The binder covers a patch of its target where a helix lies beside the edge of a beta sheet, presenting nonpolar side chains, exposed backbone and a scattering of charges. The target is an HMA domain-containing protein from Cuscuta sect. Cleistogrammica, and the binder is an antibody Fv. Every structure here is a prediction, and every statement about binding is inferred from those structures, with nothing measured.

Target sequence: MSNHEVCGMEMRINLDCPACCKKMDRILLRMKEIEKRKIDGKNNMVVVCGRFDYAEVAIKIRKKMRRRVEILDVQMFTAQPE

Starting design: VH: EVQLVQSGAEVKKPGESLKISCKGSGYRLPGYFVGWVRQMPGKGLEWMGVIFPGDSDIRYSPSFQGQVTISADKSISTAYLQWSSLKASDTAMYYCARVRIILDEDGISYVADVWGKGTTVTVSS VL: QSVLTQPPSASGTPGQRVTISCSGSSSNIGAGDVYWYQQLPGTAPKLFIYRNNERPSGVPDRFSGSKSGTSASLAISGLRSEDEADYYCAAGDSSTNGNVFGTGTKVTVL

Backbone model:
């Protein structure tokens, strides 16, 4: 499999404390399918990007964080050589 | 005010193709999925599937996989439901709905919080 | 095919309490939240109960929901003639990776 679809996913999840933000960061860092991440604890927002099935990633995050996750946006695009 | 405007009633013969539409208005995308629900005459609600209007993913209920095509055009905020060859058993009311996908504890919820008024499809010999 | 089982009908006189059961499995109700929809005759369904027991804005407080194990219940207290409708439970189902509706209950006001 050469270059194929890259998934960007935006999620809402309660990150009401600094420890929750740190836990989220550790979880995402260990998920090899996630190539880029952005955690916005103030707005309860997490964005992830990589080569993954968005539902599987959302389920993993929900299970590891043990918190409700709402999928807000999913975008698929083909990665291009740069 | 959020609205889903569905295309008008259809009367068709078996074997004909059909594409019906569901246009969103009065809200800003993104972040919403569009679901399709069938209700046969005198029967209950049946989940058909869900799509994100940006063409990202289509999730069919198993009994509808391969039976219909769900599609979308994000540029005009419109989702579609399509048959290549209608059967008399396709006679039903078809609803579209705005769906929020929420993952809680051990489950996934598909919350249809805004509904279209439905499109009646009649397929008769 | 997964389906949530509801009684086909329920009835009461004005002012009475009516309850509607919704029976599922560990793959749906046992694993997640339950939602309820009201469908008035000739109209589209409307979300009536959010996340087992929460009411969206505009839904009267005489409607209440509950969940226990693999079952859920909708209660209508102080039954009124305008409550005559079909009621559907719904839940996500992990075995199909999709939504599943109940079989529906027609509520009649006598």
């Amino acid at each position: 499999m050469s270059n194929h679809e890259v998934c960007g996913m935006e999620m809402r999840i309660n990150l009401d404390c600094p420890a929750c933000c740190k836990k989220m960061d550790r979880i995402l860092l260990r998920m090899k399918e996630i190539e880029k991440r952005k955690i916005d604890g103030k707005n309860n927002m997490v964005v992830v990007c990589g080569r993954f099935d968005y539902a599987e990633v959302a389920i993993k995050i929900r299970k590891k964080m043990r918190r409700r996750v709402e999928i807000l946006d999913v975008q698929m695009f083909t990665a291009q050589p740069e | 005010e959020v609205q889903l405007v569905q295309s008008g009633a259809e009367v068709k013969k078996p074997g004909e193709s059909l594409k019906i539409s569901c246009k969103g208005s009065g809200y800003r995308l993104p972040g919403y999925f569009v679901g399709w629900v069938r209700q046969m005459p005198g029967k209950g609600l049946e989940w058909m599937g869900v799509i994100f209007p940006g063409d990202s993913d289509i999730r069919y209920s198993p009994s509808f996989q391969g039976q219909v095509t769900i599609s979308a055009d994000k540029s005009i905020s419109t989702a579609y439901l399509q048959w290549s060859s209608l059967k008399a058993s396709d006679t039903a009311m078809y609803y579209c709905a705005r769906v929020r996908i929420i993952l809680d504890e051990d489950g996934i919820s598909y919350v249809a919080d805004v509904w279209g008024k439905g499109t009646t499809v009649t397929v008769s010999s | 095919q997964s389906v949530l089982t509801q009684p086909p009908s329920a009835s009461g006189t004005p002012g009475q309490r009516v309850t509607i059961s919704c029976s599922g499995s560990s793959s749906n109700i046992g694993a997640g939240d339950v939602y309820w929809y009201q469908q008035l005759p000739g109209t589209a369904p409307k979300l009536f109960i959010y996340r087992n027991n929460e009411r969206p804005s505009g839904v009267p407080d005489r409607f209440s929901g509950s969940k226990s194990g693999t079952s859920a219940s909708l209660a209508i207290s102080g039954l009124r003639s305008e409550d005559e409708a079909d009621y559907y439970c719904a839940a996500g189902d992990s075995s199909t990776n999709g939504n599943v509706f109940g079989t529906g209950t027609k509520v009649t006001v006598l």

Numbering runs sequentially along each chain, with no antibody scheme applied. Binder residues are marked VH or VL, and unmarked residues belong to the target.

At the start, CDR-H3 lies along a target strand, with backbone hydrogen bonds from VH I101 to I71 and from VH L103 to V69. VH R100 forms a salt bridge with E70, VH D104 and VL D33 pair with R68, and CDR-H1 and CDR-H2 lie over Y54 and V74. Each trial is built on and compared with the baseline, the best design so far.

Trial 1 makes the swaps VH P30Y/L103N, which are predicted to diminish binding sharply. VH P30, in CDR-H1, has no lasting contact, whereas VH L103 nestles between helix residues A58, I59 and R62 and strand residues V69 and I71. The variant cannot be placed reliably on the target. A polar asparagine probably suits that largely nonpolar pocket poorly, although losing the proline could also alter CDR-H1.

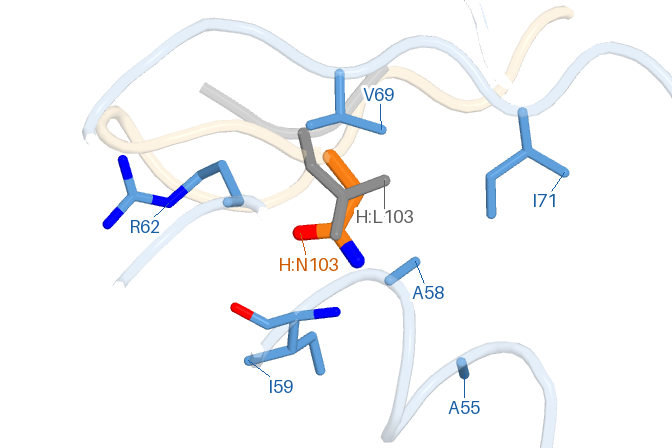
VH L103N is laid onto the earlier pose near A55, A58, I59, R62, V69 and I71, with the old side chain gray, the new one orange and target residues blue. The close-ups each come from a single predicted structure, whose polar contacts are dashed; the description keeps to bonds found in a majority of the models.

In trial 2, VH F33M/L103F comes out behind in the prediction. The ring of VH F33, in CDR-H1, rests against Y54 and I71, and methionine replaces it with a flexible chain. Phenylalanine at VH 103 remains hydrophobic but is broader and flatter than leucine, so it may fit the pocket less well. No dependable pose emerges, and either swap could be responsible.

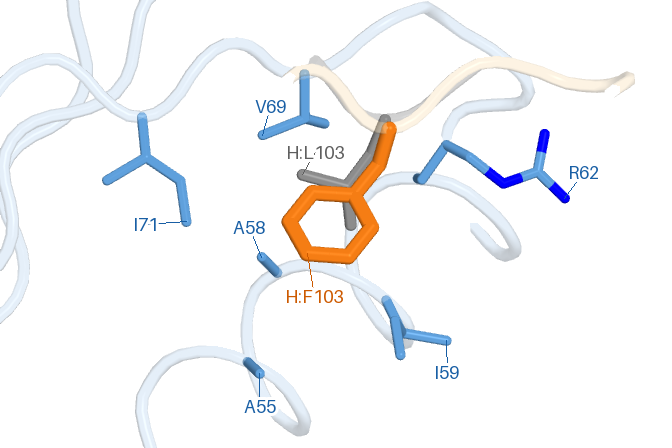
VH L103F is shown with target A55, A58, I59, R62, V69 and I71.

Trial 3, VH F33W/L103Y, is expected to reduce affinity greatly. Both side chains grow, one beside Y54 and I71 and the other between helix and strand, where tyrosine also brings a hydroxyl that needs a partner. Crowding is a plausible cause, but the modelled complex is too uncertain to show it.

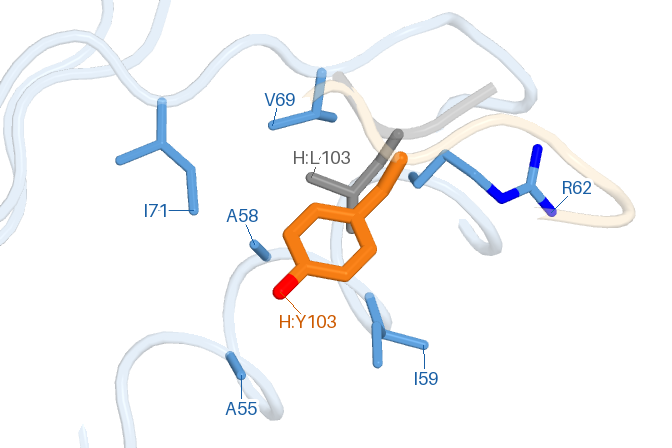
VH L103Y appears among target A55, A58, I59, R62, V69 and I71.

The single swap of trial 4, VH F52V, is predicted to boost binding. This CDR-H2 phenylalanine leans on V74, while the valine meets Y54 as the binder shifts position. Neighboring VH P53 takes over the contact with V74, and VH F33 leaves Y54. The smaller side chain may let the loop settle more comfortably, a reminder that one swap can rearrange its neighbors' contacts. VH F52V enters the baseline.

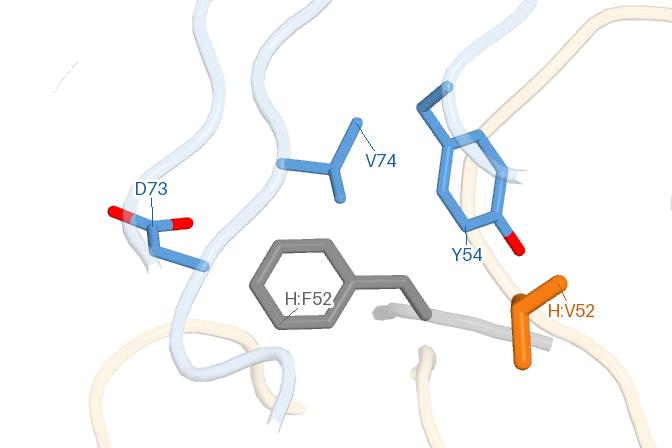
VH F52V is drawn with target Y54, D73 and V74.

Trial 5 combines VH R28S with VL D33E, and predicted binding is improved. In CDR-H1, the arginine's salt bridges to E10 and D73 give way to serine hydrogen bonds with D73 and Q75. In CDR-L1, glutamate keeps the salt bridge to R68 and, being one carbon longer, also lies against that side chain. Meanwhile VH P53 moves from V74 to Y54, and VH L103 loses touch with I71. Exposed salt bridges can be worth less than they appear, since water competes for both charges, but the gain cannot be assigned to either swap alone. Both are carried forward.

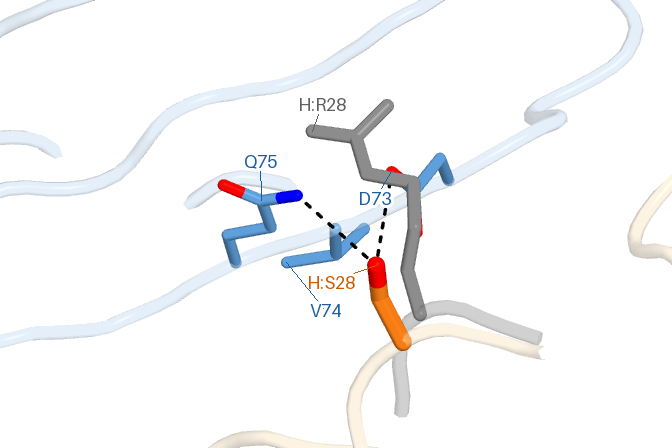
VH R28S is shown by target D73, V74 and Q75, with the old binder laid onto the new pose.

In trial 6, VH S28D/L103W is predicted to destabilize the complex severely, and no reliable pose is found. Aspartate puts a negative charge where serine bonds to the acidic D73, and tryptophan puts the largest side chain where leucine fits against A58, I59, R62 and V69. Repulsion and crowding are both reasonable suspects.

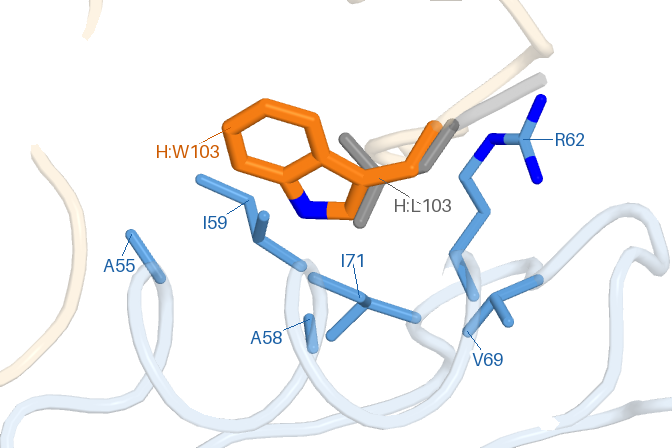
VH L103W is seen with target A55, A58, I59, R62, V69 and I71.

Trial 7 makes the swap VH I101V and leaves predicted binding essentially unchanged. Valine, like isoleucine, touches I71 and hydrogen-bonds to its backbone. Both are beta-branched residues suited to an extended strand, so the extra carbon appears to matter little. The baseline keeps isoleucine.

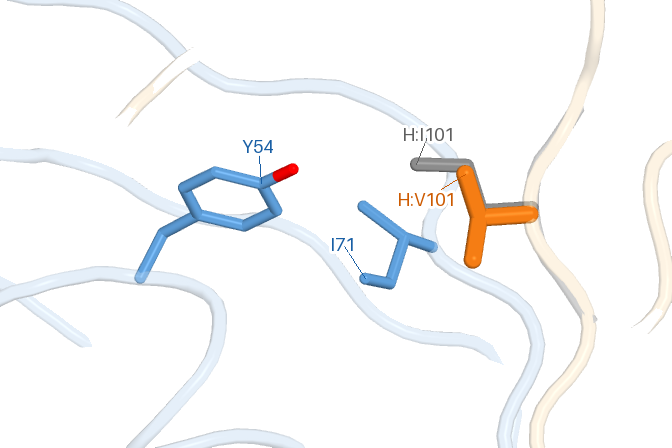
VH I101V sits beside target Y54 and I71.

Trial 8 introduces VH L103D alone, which is expected to reduce affinity steeply. Leucine's fit against A58, I59, R62 and V69 is replaced by no trustworthy arrangement at all. Here the loss can be traced to one position. Burying a carboxylate means stripping away its water, a cost that the nearby positive charge of R62 apparently cannot repay.

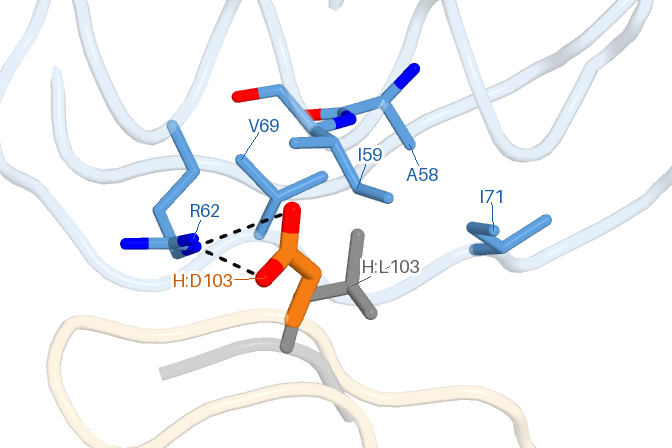
VH L103D is drawn among target A58, I59, R62, V69 and I71.

With VH F33W/I101Y in trial 9, predicted binding is reduced. VH F33 touches only V74 in this baseline, and tryptophan extends that reach to Y54 and I71. Tyrosine at VH 101 preserves both the backbone bond and the packing with I71. Elsewhere, VH L29 loses V74 and VH R100 approaches the like-charged R12. The larger rings may disturb their surroundings, so broader contact need not mean a better fit.

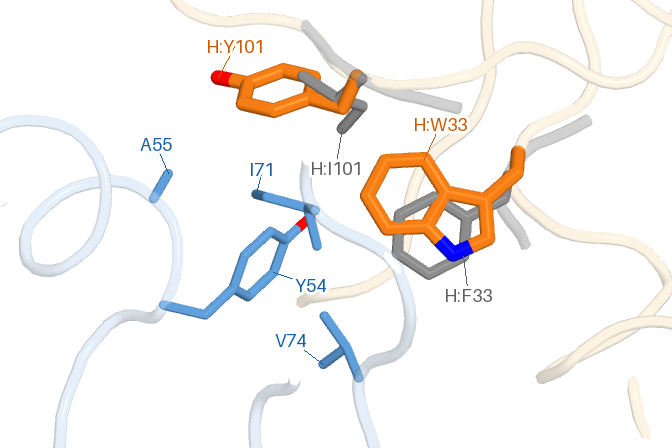
VH F33W/I101Y is shown with target Y54, A55, I71 and V74.

Trial 10 pairs VH L29F with VL E33T and comes out about level in the prediction. The leucine's contact with V74 and the glutamate's salt bridge to R68 both disappear, and neither replacement finds a steady partner. The binder shifts: VH F33 moves from V74 to I71 and L72, VH D55 meets Q75, and VH S28 loses hydrogen bonds to D73 and Q75. The new contacts may offset the lost ones. Neither swap is kept.

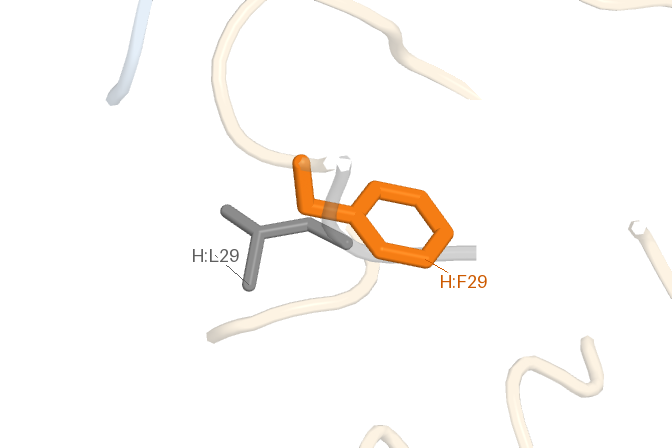
VH L29F is shown with the old binder laid onto the new pose and no target residue near enough to draw.

Trial 11, VH I102V with VL G32S, is expected to enhance affinity. Valine in CDR-H3 lies against R68 and E70 just as isoleucine does, and VL 32, in CDR-L1, makes no consistent contact as either glycine or serine. VH S28 even loses a hydrogen bond to Q75. The contacts do not explain this gain, and both swaps join the baseline.

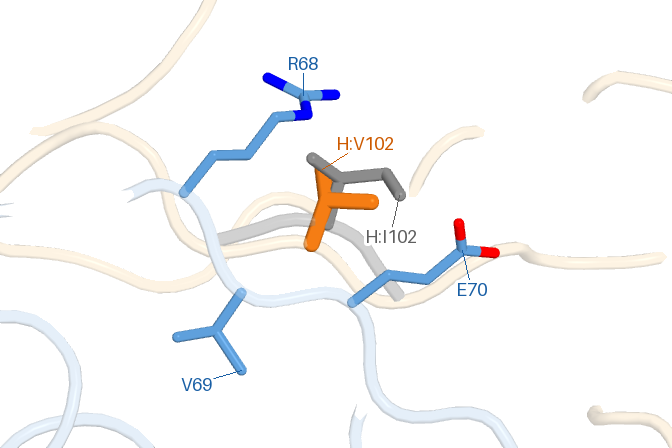
VH I102V appears next to target R68, V69 and E70.

In trial 12, VH V111K is predicted to stabilize the complex. The valine, in CDR-H3, has no regular partner on the target, but the longer lysine reaches E70, lying against it and forming a salt bridge. VH R100 now also presses against E70, VH S28 against Q75, and the backbone of VH P53 gains a hydrogen bond to Y54. The lysine comes near the positive R12, yet the new interactions seem to outweigh that repulsion. The swap is carried forward.

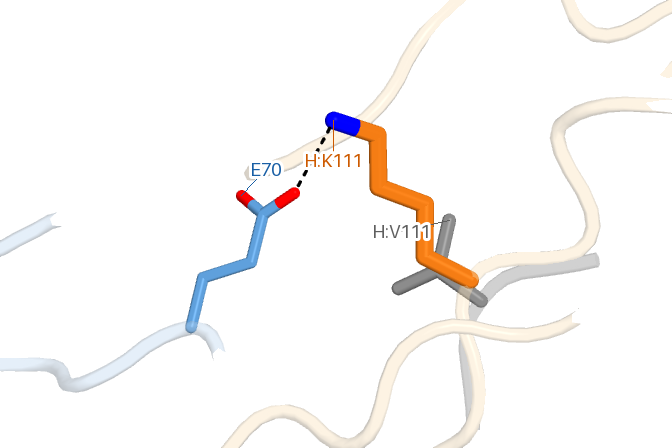
VH V111K is drawn with target E70, the old binder laid onto the new pose.

Trial 13 brings VH L103K/E105T, which falls far behind in the prediction. Lysine retains the backbone bond to V69 but loses leucine's packing with A58, I59, R62 and V69, and VH S28 loses its backbone bond to D73. VH 105, also in CDR-H3, only grazes R62 before and after. The vacated pocket is therefore the likelier cause, although the swaps are not separated.

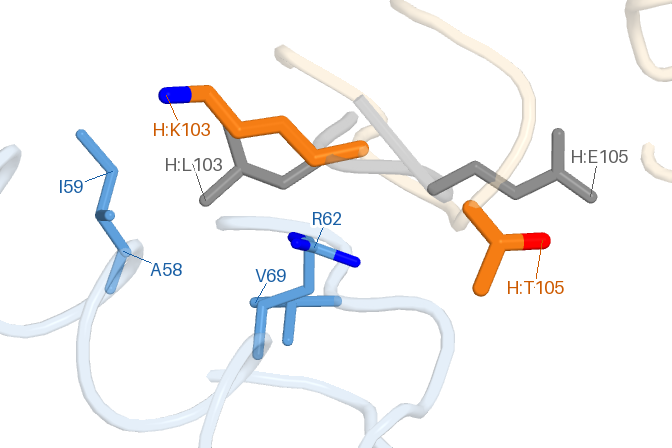
VH L103K/E105T is shown with target A58, I59, R62 and V69.

For trial 14, VH R100L/V102W, predicted binding is greatly reduced. In the baseline, VH R100 lies against E70 and L72 and forms a salt bridge with E70, while VH V102 rests on R68. Leucine cannot supply the charge, and tryptophan may be too bulky between the two residues that pair with the target strand. With no credible pose for the variant, both remain conjectures.

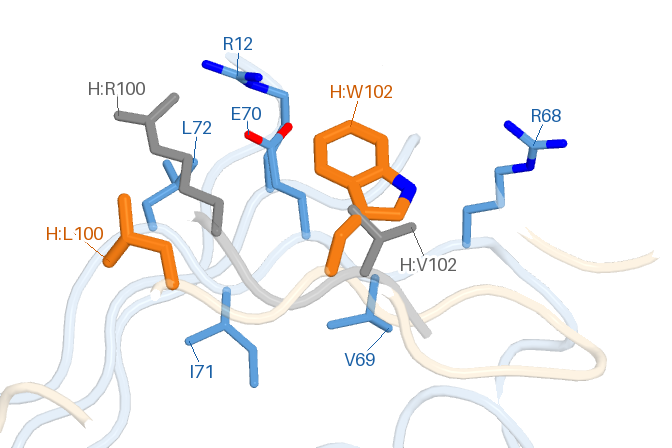
VH R100L/V102W is seen with target R12, R68, V69, E70, I71 and L72.

Trial 15, VH S28K/R100L, is predicted to diminish binding. Leucine still touches E70 and L72 and removes a positive charge near R12, but it forfeits the salt bridge. Lysine at VH 28 keeps the backbone bond to D73 and lies along D73 and Q75, without serine's side-chain hydrogen bonds. VH F33 also loses a contact with Y54 that the baseline has regained. At both swapped positions packing survives while polar interactions go, which suggests that those interactions contribute.

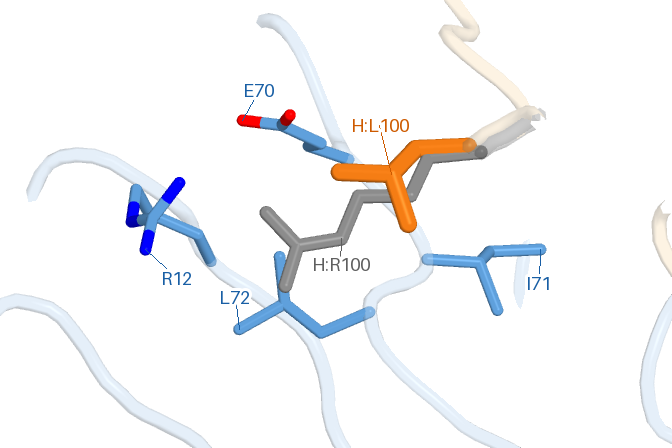
VH R100L is drawn beside target R12, E70, I71 and L72.

In trial 16, VH L103E is predicted to destabilize the complex strongly. Glutamate holds the backbone bond to V69 but none of leucine's packing. Other contacts rearrange: VH G31 bonds to the backbone of V74, VH F33 meets I71 and VH D57 bonds to Y54, while VH S28 loses its bonds to D73 and its packing with Q75. These peripheral gains evidently do not make up for removing the hydrophobic side chain from the pocket.

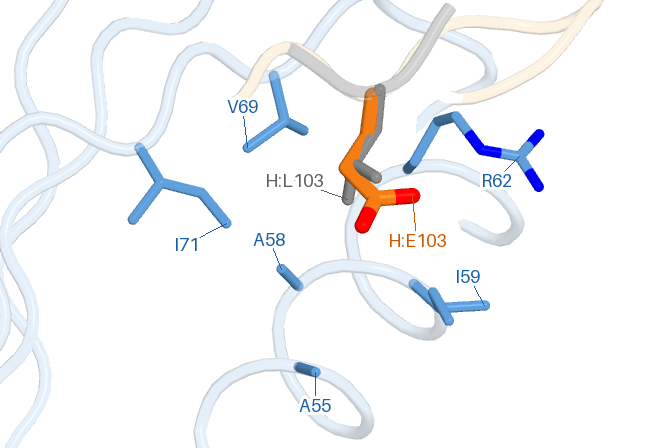
VH L103E appears with target A55, A58, I59, R62, V69 and I71.

The best design overall is the baseline from trial 12, carrying VH R28S/F52V/I102V/V111K and VL G32S/D33E. It comes out far ahead of the starting design in the prediction, and its interface is modelled with confidence.

Final design: VH: EVQLVQSGAEVKKPGESLKISCKGSGYSLPGYFVGWVRQMPGKGLEWMGVIVPGDSDIRYSPSFQGQVTISADKSISTAYLQWSSLKASDTAMYYCARVRIVLDEDGISYKADVWGKGTTVTVSS VL: QSVLTQPPSASGTPGQRVTISCSGSSSNIGASEVYWYQQLPGTAPKLFIYRNNERPSGVPDRFSGSKSGTSASLAISGLRSEDEADYYCAAGDSSTNGNVFGTGTKVTVL

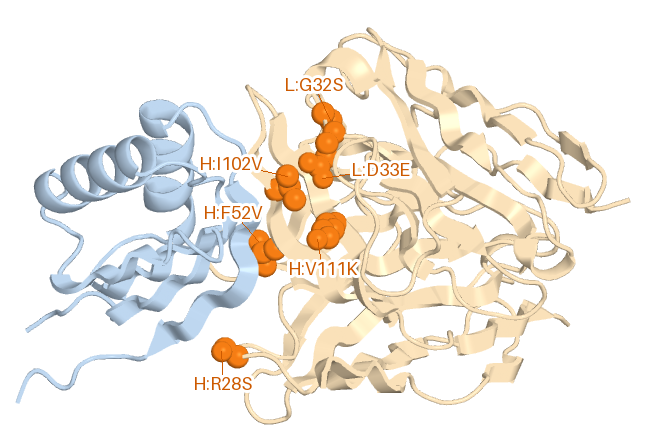
The final complex is shown with the target pale blue, the binder pale orange and side chains that differ from the start as orange spheres.

Against this target, the predictions favor a CDR-H3 that pairs its backbone with V69 and I71 and sets a medium-sized aliphatic side chain, VH L103, against A58, I59, R62 and V69. Beside it they favor compact beta-branched residues: isoleucine or valine at VH 101, and valine at VH 102, which arrives together with VL S32. Positive side chains at VH 100 and VH 111 suit E70 despite the nearby R12, with the clearest evidence for VH K111.

Around that core, the predictions prefer valine to phenylalanine at VH 52, with VH L29, F33 and P53 covering target Y54, V74 and M76. A small hydrogen-bonding residue at VH 28, facing D73 and Q75, is favored jointly with glutamate at VL 33, facing R68, although a shifted pose can do without that salt bridge. The designs to avoid are those that add large aromatic rings across VH 33 and VH 101 to 103, those that drop the charge at VH 100 (both seen only in paired swaps), and above all those that put a charged or polar residue in place of VH L103.